The target is a TfoX C-terminal domain-containing protein from Gammaproteobacteria.

Target sequence: MHPSQSELLQLKNLGLASVNILHSVGIRSRDDLHRVGPVEAFISIRSRGINASRVLLYALQGALLDVHWNDLDPDLKARLASEADRQLSASRAR

Starting nanobody, numbered sequentially like the target: QVQLVESGGGLVQVGGSLRLSCVVSGSVPIINYIGWYRQAPGKRREMVADILGINSLNYAGSVKGRFTISRDNAKKTSYLQMNNVKPEDTGVYYCRLYYKGSYWGQGTQVTVSS

This is the structural model for those sequences.
Amino acid sequence: MHPSQSELLQLKNLGLASVNILHSVGIRSRDDLHRVGPVEAFISIRSRGINASRVLLYALQGALLDVHWNDLDPDLKARLASEADRQLSASRAR
Amino acid sequence: QVQLVESGGGLVQVGGSLRLSCVVSGSVPIINYIGWYRQAPGKRREMVADILGINSLNYAGSVKGRFTISRDNAKKTSYLQMNNVKPEDTGVYYCRLYYKGSYWGQGTQVTVSS
């Protein structure tokens, strides 16, 4: 399936670029993203060498919650960022 | 509508164990984004443990190695296994779910007696 035909494009915060990236890590649907989770998806993307910022992390969460990424609960954003940093640091320790 | 109900709180002796449960009801297919917070008297509510996706389990430093968070998506239930409890673990424990917003339970009291 081409990224331009992806159901992911119907989700808030997601455009062609982010959908193409999500497909590259095996996430092709909202259910896939929900099952994997935004932090794990973000880490998979980063582990592939893609230089994704925290905006993508928040965009993934907002897509699942139908909330613009900039309007996410600040506590949730902080928890997401903290956990992403922890997982990235753990992978670098190897 | 989404509701969270905690249970399993109570009196536990120092060094003992207790398991808290949080049952999620309503239109929520799975609970991949759920956590436990606590509030001791005179203190701010603090994160104890949470799950931020399928394999992202996180703990406050004060409980690491003693508490274990888990979830059962079939039962839409999260558990907090509290082992080797200490007096500082006393407080009201709340579960929190992120799903199209943030939802909190009403809390369950845990009291650690010496």

All structures and binding changes here are computed predictions, not experimental observations.

Q: How is the nanobody variant Ile30Phe/Lys100Glu predicted to fare against the reference, the best design so far (here the starting one)?

A: It fares worse. In the reference, Ile30 in CDR1 rests against target His34, and Lys100 in CDR3 against target Leu65. The variant has no reliable pose. Placing a negative charge near target Asp66 may be unfavorable, but either mutation could be responsible.

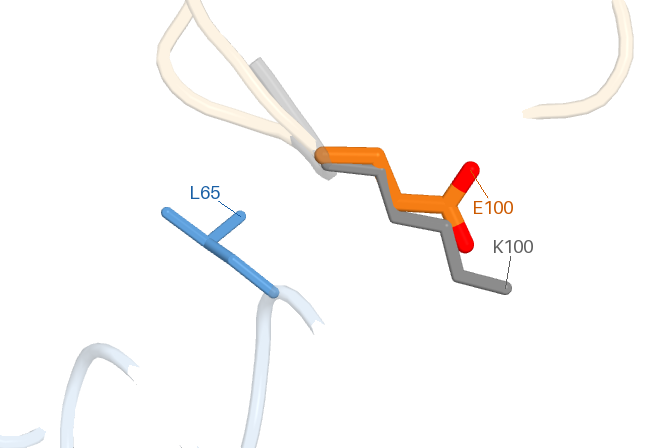
Lys100Glu near target Leu65, overlaid on the reference pose, with the old side chain gray, the new one orange and target residues blue. Throughout, dashed lines are the polar contacts of just the one model drawn; the discussion ignores those that don't recur across predictions.

Q: Is the computed effect of Ile30Pro/Leu52Arg/Gly53Tyr on affinity enhancing, neutral or detrimental?

A: Detrimental, and the complex cannot be placed with confidence. Leu52 in CDR2 lies against target Arg79 and Leu80, so arginine there could bring like charges together. Proline at the His34 contact, or tyrosine replacing a glycine that has no steady contact, might also distort the loops.

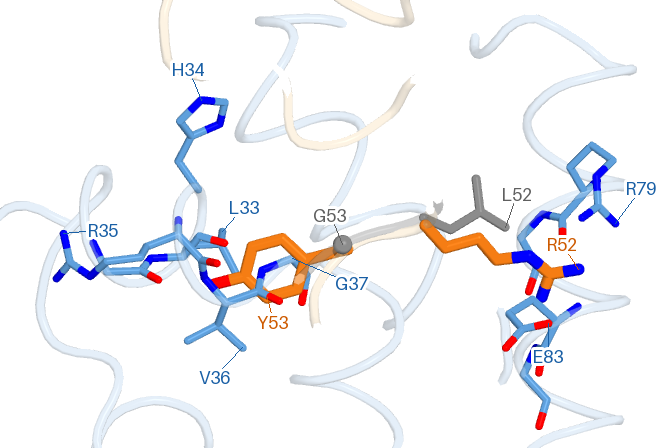
Gly53Tyr and Leu52Arg overlaid on the reference pose, near target His34, Arg35, Arg79 and Leu80.

Q: Is Pro29Leu/Tyr33Asp/Leu52Phe predicted to be a better binder than the reference?

A: No, it is a poorer one, with no dependable pose. Pro29 has no lasting target contact, but Tyr33 in CDR1 packs against target Pro38 and Gln61. Aspartate removes that aromatic surface, while phenylalanine at 52 may crowd target Arg79 and Leu80. These effects cannot be separated.

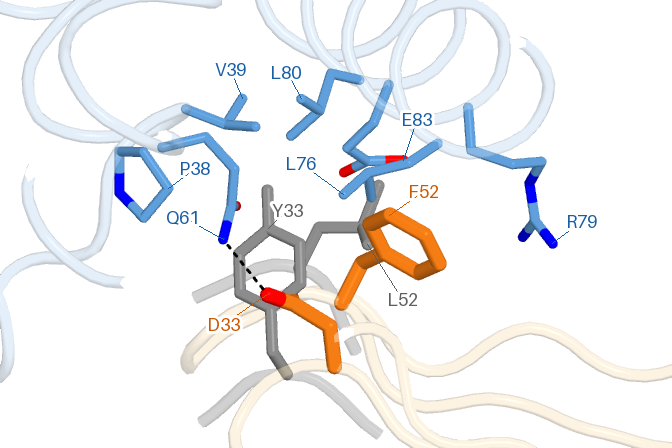
Leu52Phe and Tyr33Asp with target Pro38, Gln61, Arg79 and Leu80.

Q: Would Leu57Gly/Tyr98Asp/Ser102Ala be preferred for engaging the target?

A: No, the reference is predicted to bind better. Leu57 makes no steady contact and Ser102 only grazes target Asp73, whereas Tyr98 in CDR3 sits on target Leu76. The variant's pose is uncertain, but Tyr98Asp is a plausible cause, since it brings an acid toward target Asp73 and Asp75.

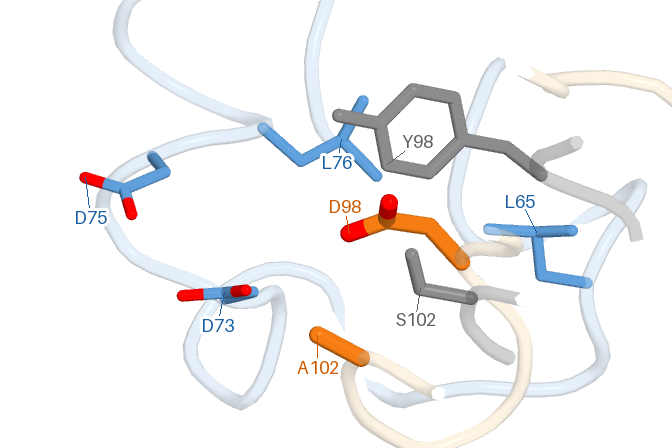
Tyr98Asp and Ser102Ala with target Leu65, Asp73, Asp75 and Leu76.

Q: Does Ile54Trp/Ser56Asn impair predicted binding?

A: No, binding is left about intact. In CDR2, Trp54 keeps isoleucine's contact with target Arg35 and adds His34, while Asn56 preserves serine's hydrogen bond and packing with target Glu83. Binder Tyr98 gains target Asp73, and binder Lys100 trades target Leu65 for a salt bridge to Asp66. With no net benefit, the reference stays.

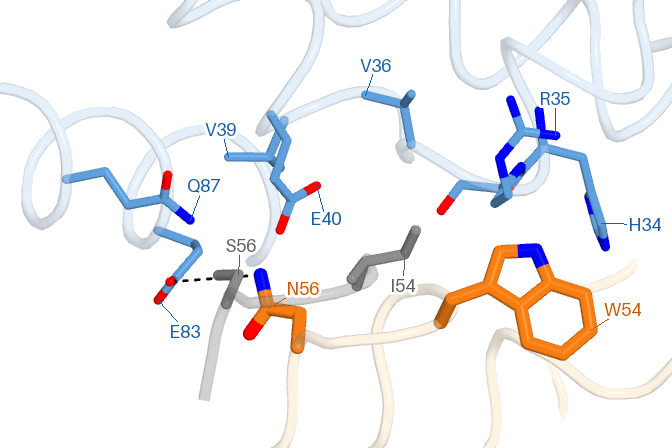
Ser56Asn and Ile54Trp with target His34, Arg35 and Glu83.

Q: What is the likely effect of Leu52Lys/Tyr99Asn?

A: A predicted loss in binding, without a trustworthy pose. Tyr99 in CDR3 only brushes target Arg30 and Leu65, while lysine at 52 would put a positive charge by target Arg79. Every variant replacing Leu52 has fared worse, which suggests leucine suits the site, though each carries other mutations.

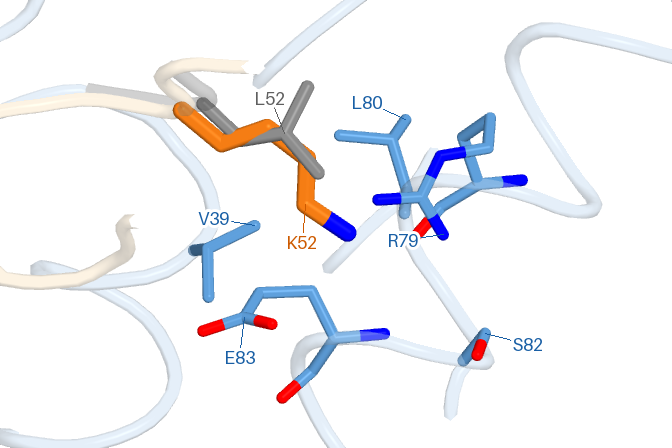
Leu52Lys overlaid on the reference pose, near target Arg79, Leu80 and Glu83.

Q: How does Arg96Lys compare with the reference in the model?

A: It fares better and becomes the reference. Arg96 in CDR3 forms a salt bridge with target Asp73, and lysine reaches Asp75 as well, which plausibly helps in this setting. Other contacts rearrange too: binder Tyr33 moves from target Pro38 to Leu65, and binder Ile54 from target Arg35 to His34. Binder Ile30 leaves target His34, and binder Tyr98 gains target Asp73.

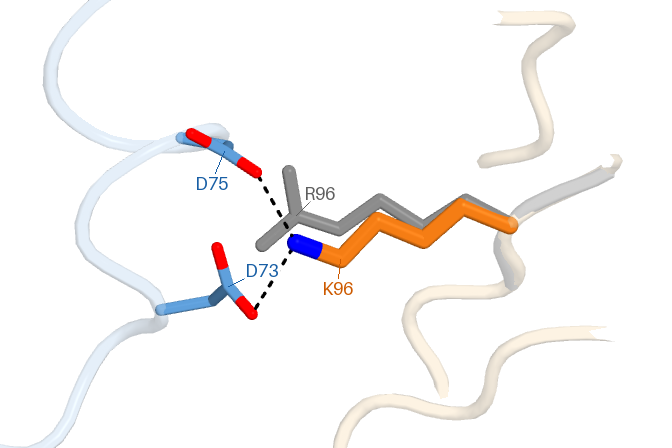
Arg96Lys with target Asp73 and Asp75, the old binder overlaid on the new pose.

Q: How would you classify the predicted effect of Lys100Leu on affinity?

A: Strongly detrimental. Lys100 only skims target Leu65, Asp66 and Val67, and leucine retains just a faint touch on Leu65. The pose shifts, separating binder Met47 from target Arg79, and binder Tyr98 and Ser102 from target Asp73. Lysine's charge may help orient the loop near Asp66, mattering more than its light contacts suggest.

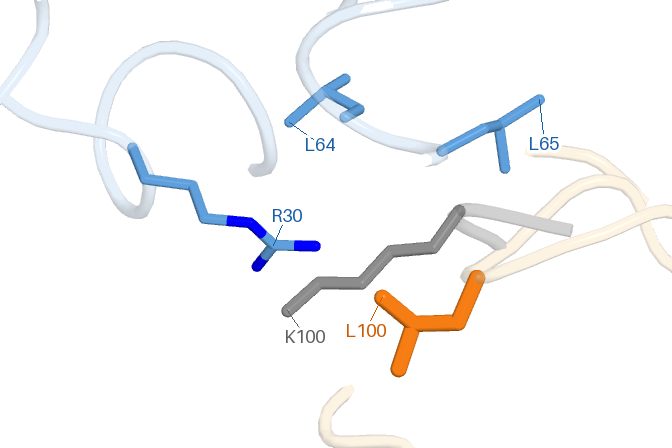
Lys100Leu with target Arg30, Leu64 and Leu65, the old binder overlaid on the new pose.

Q: Is Asn32Tyr/Leu57Thr/Tyr98Leu expected to outperform the reference?

A: Yes, it is predicted to be the better binder and is carried forward. Asn32 in CDR1 leans on target His34, whereas tyrosine hydrogen-bonds to it and also packs against Gln61, Leu64 and Leu65, a partly nonpolar patch suited to a ring. Leu98 keeps target Leu76 and exchanges Asp73 for Asp75. Thr57 lightly touches target Arg79 and Arg86.

The pose shifts, moving binder Tyr33 from target Gln61 and Leu65 onto Arg79, which binder Met47 leaves. Binder Leu52 gains target Leu80 and Glu83. This variant alone cannot apportion the credit.

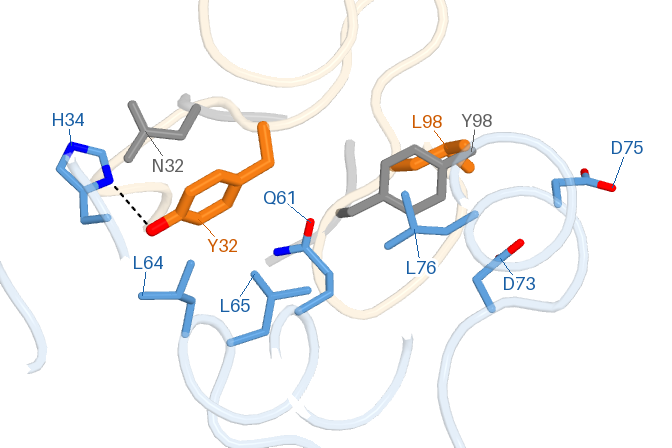
Asn32Tyr and Tyr98Leu with target His34, Gln61, Leu64, Leu65, Asp75 and Leu76.

Q: Would Ile30Asp/Ile54Ser be preferred over the reference?

A: Yes, it is predicted to bind better and takes over as the reference. Asp30 keeps isoleucine's current contact with target His34 and adds a salt bridge to target Arg30. Ile54 hardly reaches target Arg35, whereas serine hydrogen-bonds to target Glu40. Both mutations give charged target residues a polar partner, so either may help. Binder Tyr33 also gains target Leu76, while binder Leu52 loses target Leu80.

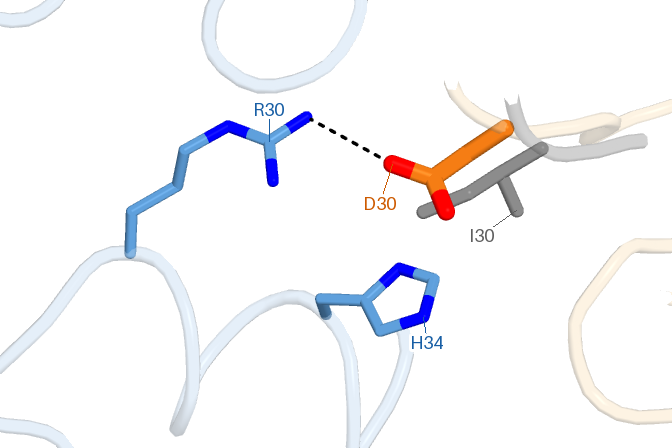
Ile30Asp with target Arg30 and His34.

Q: Does Lys96Arg impair binding in the model?

A: Yes, predicted binding is impaired, so lysine stays. Arginine keeps the salt bridge to target Asp75 and adds packing against it. Binder Tyr99 gains contact with target Val67 and a backbone hydrogen bond to target Asp73. These added contacts do not explain the loss.

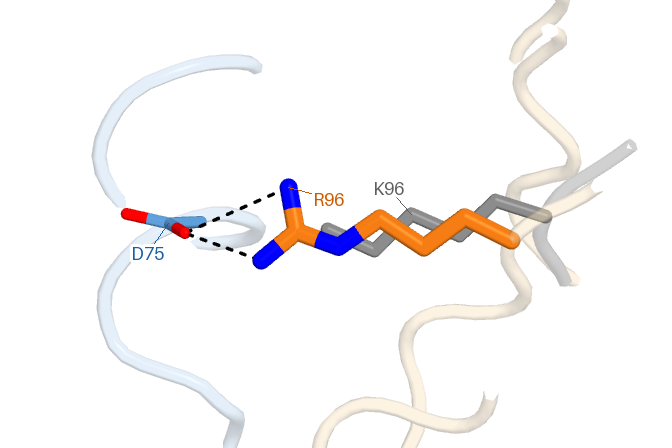
Lys96Arg with target Asp75.

Q: What is Val28Ile/Lys96Arg likely to do?

A: No real change is predicted, and the reference stays. Arg96 again adds packing to the salt bridge with target Asp75. Neither valine nor isoleucine at CDR1 position 28 contacts the target steadily, so it is unclear why this pair does better than Lys96Arg alone.

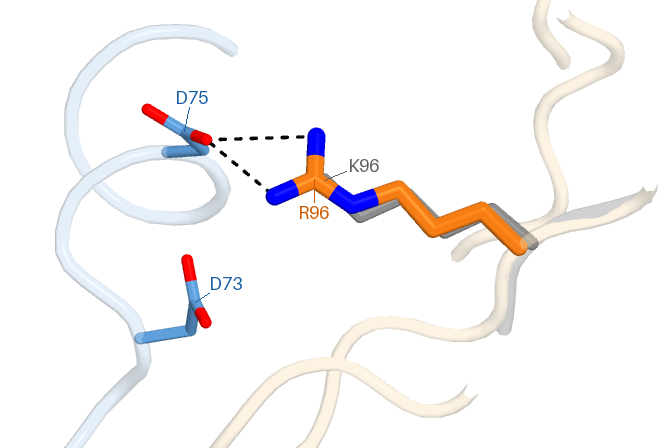
Lys96Arg with target Asp73 and Asp75.

Q: How does Asp50Ser/Ser102Val fare against the reference?

A: It is predicted to fare far worse. Asp50 in CDR2 packs against target Arg79 and forms a salt bridge with it, while serine offers only a hydrogen bond. Binder Ser54 also loses target Glu40. Val102 sits more closely on target Asp73, binder Tyr37 bonds to target Asp75, and binder Ser56 and Asn58 engage target Arg79, yet these gains do not compensate. The lost charge pair is the likeliest cause, though it is not isolated here.

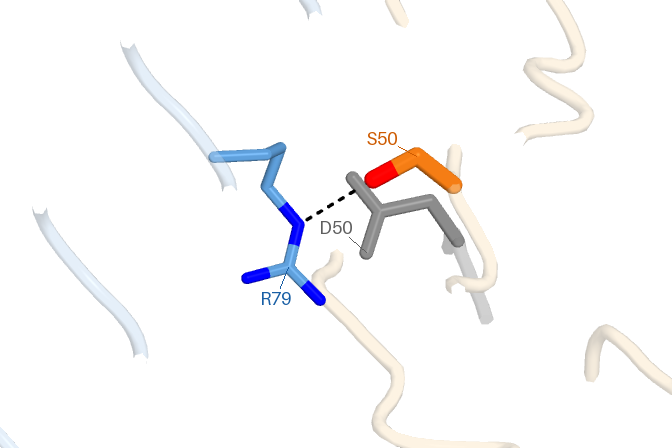
Asp50Ser with target Arg79.

Q: Is Asn58Lys/Lys96His/Leu98Arg computed to be enhancing, neutral or detrimental?

A: Strongly detrimental. His96 loses lysine's salt bridge to target Asp75 and makes no steady contact. Arg98 keeps leucine's packing on target Asp73, Asp75 and Leu76 and forms salt bridges with the aspartates, so a charge at 98 may be no substitute for one at 96. Lys58 in CDR2 also presses on target Arg79, which asparagine only grazes, and could add repulsion.

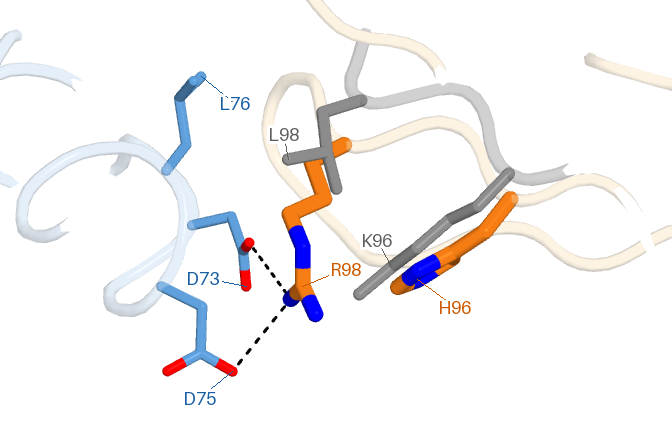
Leu98Arg and Lys96His with target Asp73, Asp75 and Leu76.

Q: Is the Lys96Arg/Tyr99Gly version predicted to be a better binder than the reference?

A: Yes, it is the better binder and becomes the reference. Arg96 now forms salt bridges with both target Asp73 and Asp75, where lysine pairs with Asp75 alone. Gly99 gives up most of tyrosine's contact with target Leu65, and binder Lys100 gains a salt bridge to target Asp66. Since Lys96Arg alone is unfavorable, Tyr99Gly makes the difference in this pairing, perhaps by freeing CDR3 to align its positive charges.

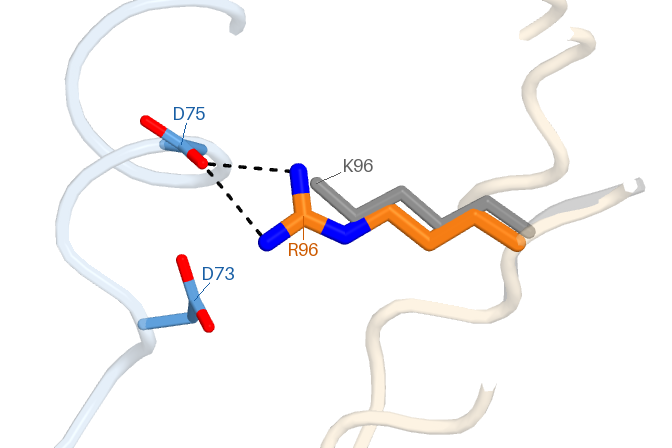
Lys96Arg with target Asp73 and Asp75.

Q: Would Tyr32Asn be preferred for engaging the target?

A: No, the reference is predicted to bind better. Asparagine still touches target Gln61 and Leu65, but loses tyrosine's hydrogen bond to His34 and its packing on His34 and Leu64. This single reversal shows that Tyr32 contributes in the model, probably by spanning a patch too wide for asparagine.

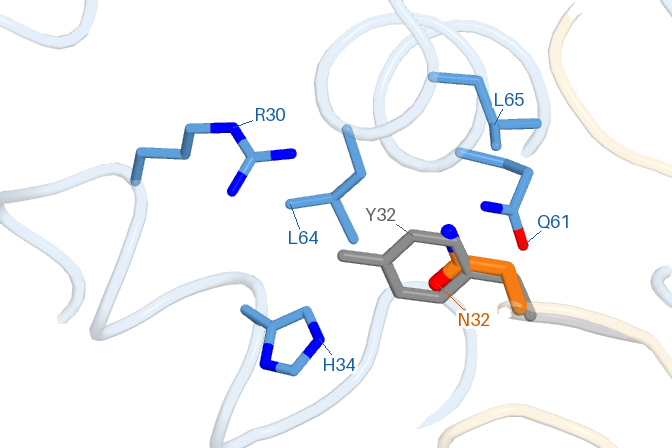
Tyr32Asn with target Arg30, His34, Gln61, Leu64 and Leu65.

Q: Does Asp50Asn impair predicted binding?

A: Yes, severely, and no reliable pose emerges. Asparagine is nearly the size of aspartate but lacks the charge for a salt bridge with target Arg79. Together with the serine variant, this suggests that hydrogen bonding cannot replace a negative charge here.

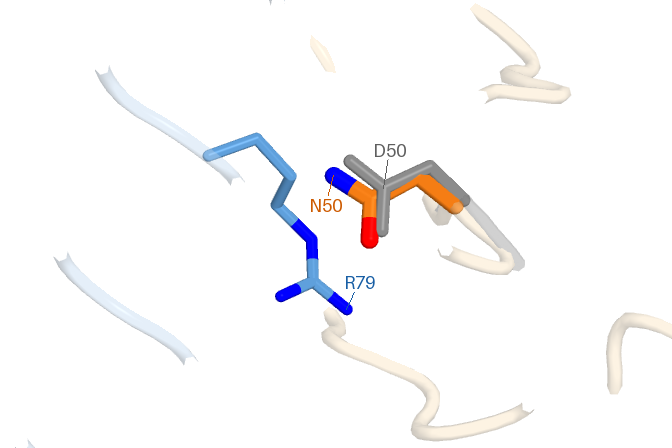
Asp50Asn overlaid on the reference pose, beside target Arg79.

Q: What is the likely effect of Asp30Tyr/Tyr32Leu/Arg96Asn?

A: A large predicted loss in binding, with the pose unresolved. The mutations remove the charge paired with target Arg30, the tyrosine bonded to target His34, and the charge paired with target Asp73 and Asp75. Each could contribute, and their shares are unknown.

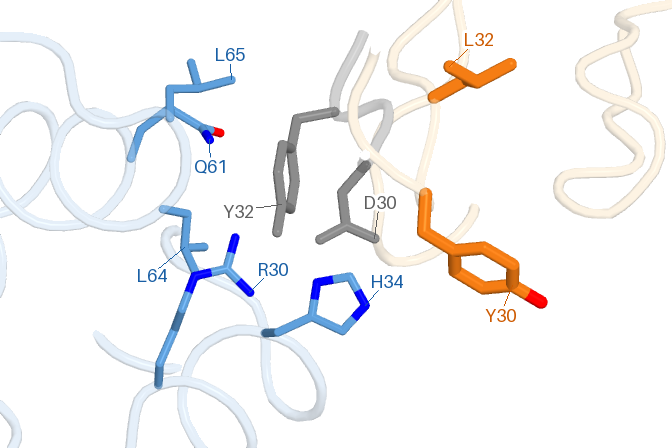
Tyr32Leu and Asp30Tyr overlaid on the reference pose, near target Arg30, His34, Gln61, Leu64 and Leu65.

The best design overall is Ile30Asp/Asn32Tyr/Ile54Ser/Leu57Thr/Tyr98Leu/Tyr99Gly, with position 96 back to its original arginine. It is predicted to bind far better than the start, and its interface is modelled with confidence.

Final sequence: QVQLVESGGGLVQVGGSLRLSCVVSGSVPDIYYIGWYRQAPGKRREMVADILGSNSTNYAGSVKGRFTISRDNAKKTSYLQMNNVKPEDTGVYYCRLLGKGSYWGQGTQVTVSS

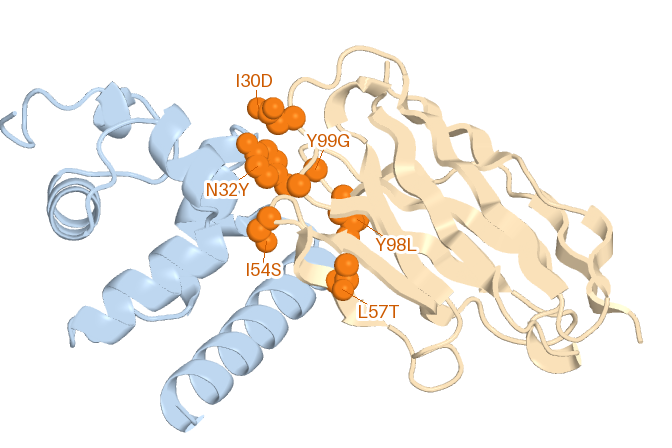
The final complex, with the target pale blue, the binder pale orange and side chains that differ from the start as orange spheres.

The predictions favor a binder that matches this target's charges. The clearest needs are aspartate at binder position 50 for target Arg79, lysine at 100 near target Asp66, and a positive side chain at 96 for target Asp73 and Asp75. Whether lysine or arginine serves better at 96 depends on its surroundings, and arginine does well alongside Gly99. Tyrosine at 32 is also favored, bonding to target His34 and covering Gln61, Leu64 and Leu65.

Other preferences rest on combined mutations. Binder Asp30 pairs with target Arg30, while small polar side chains at binder 54, 56 and 58 hydrogen-bond to target Glu40, Glu83 and Arg86, respectively. Binder Tyr33, Leu52 and Leu98 supply packing around target Leu76 and Arg79.

The predictions argue against removing the charge at binder 50, 96 or 100, or shortening Tyr32. More tentatively, they disfavor positive side chains at 52 or 58 near target Arg79, and acids at 98 or 100 near the target's aspartates. Extra contacts alone do not reliably improve predicted binding, especially when a charge pair is lost.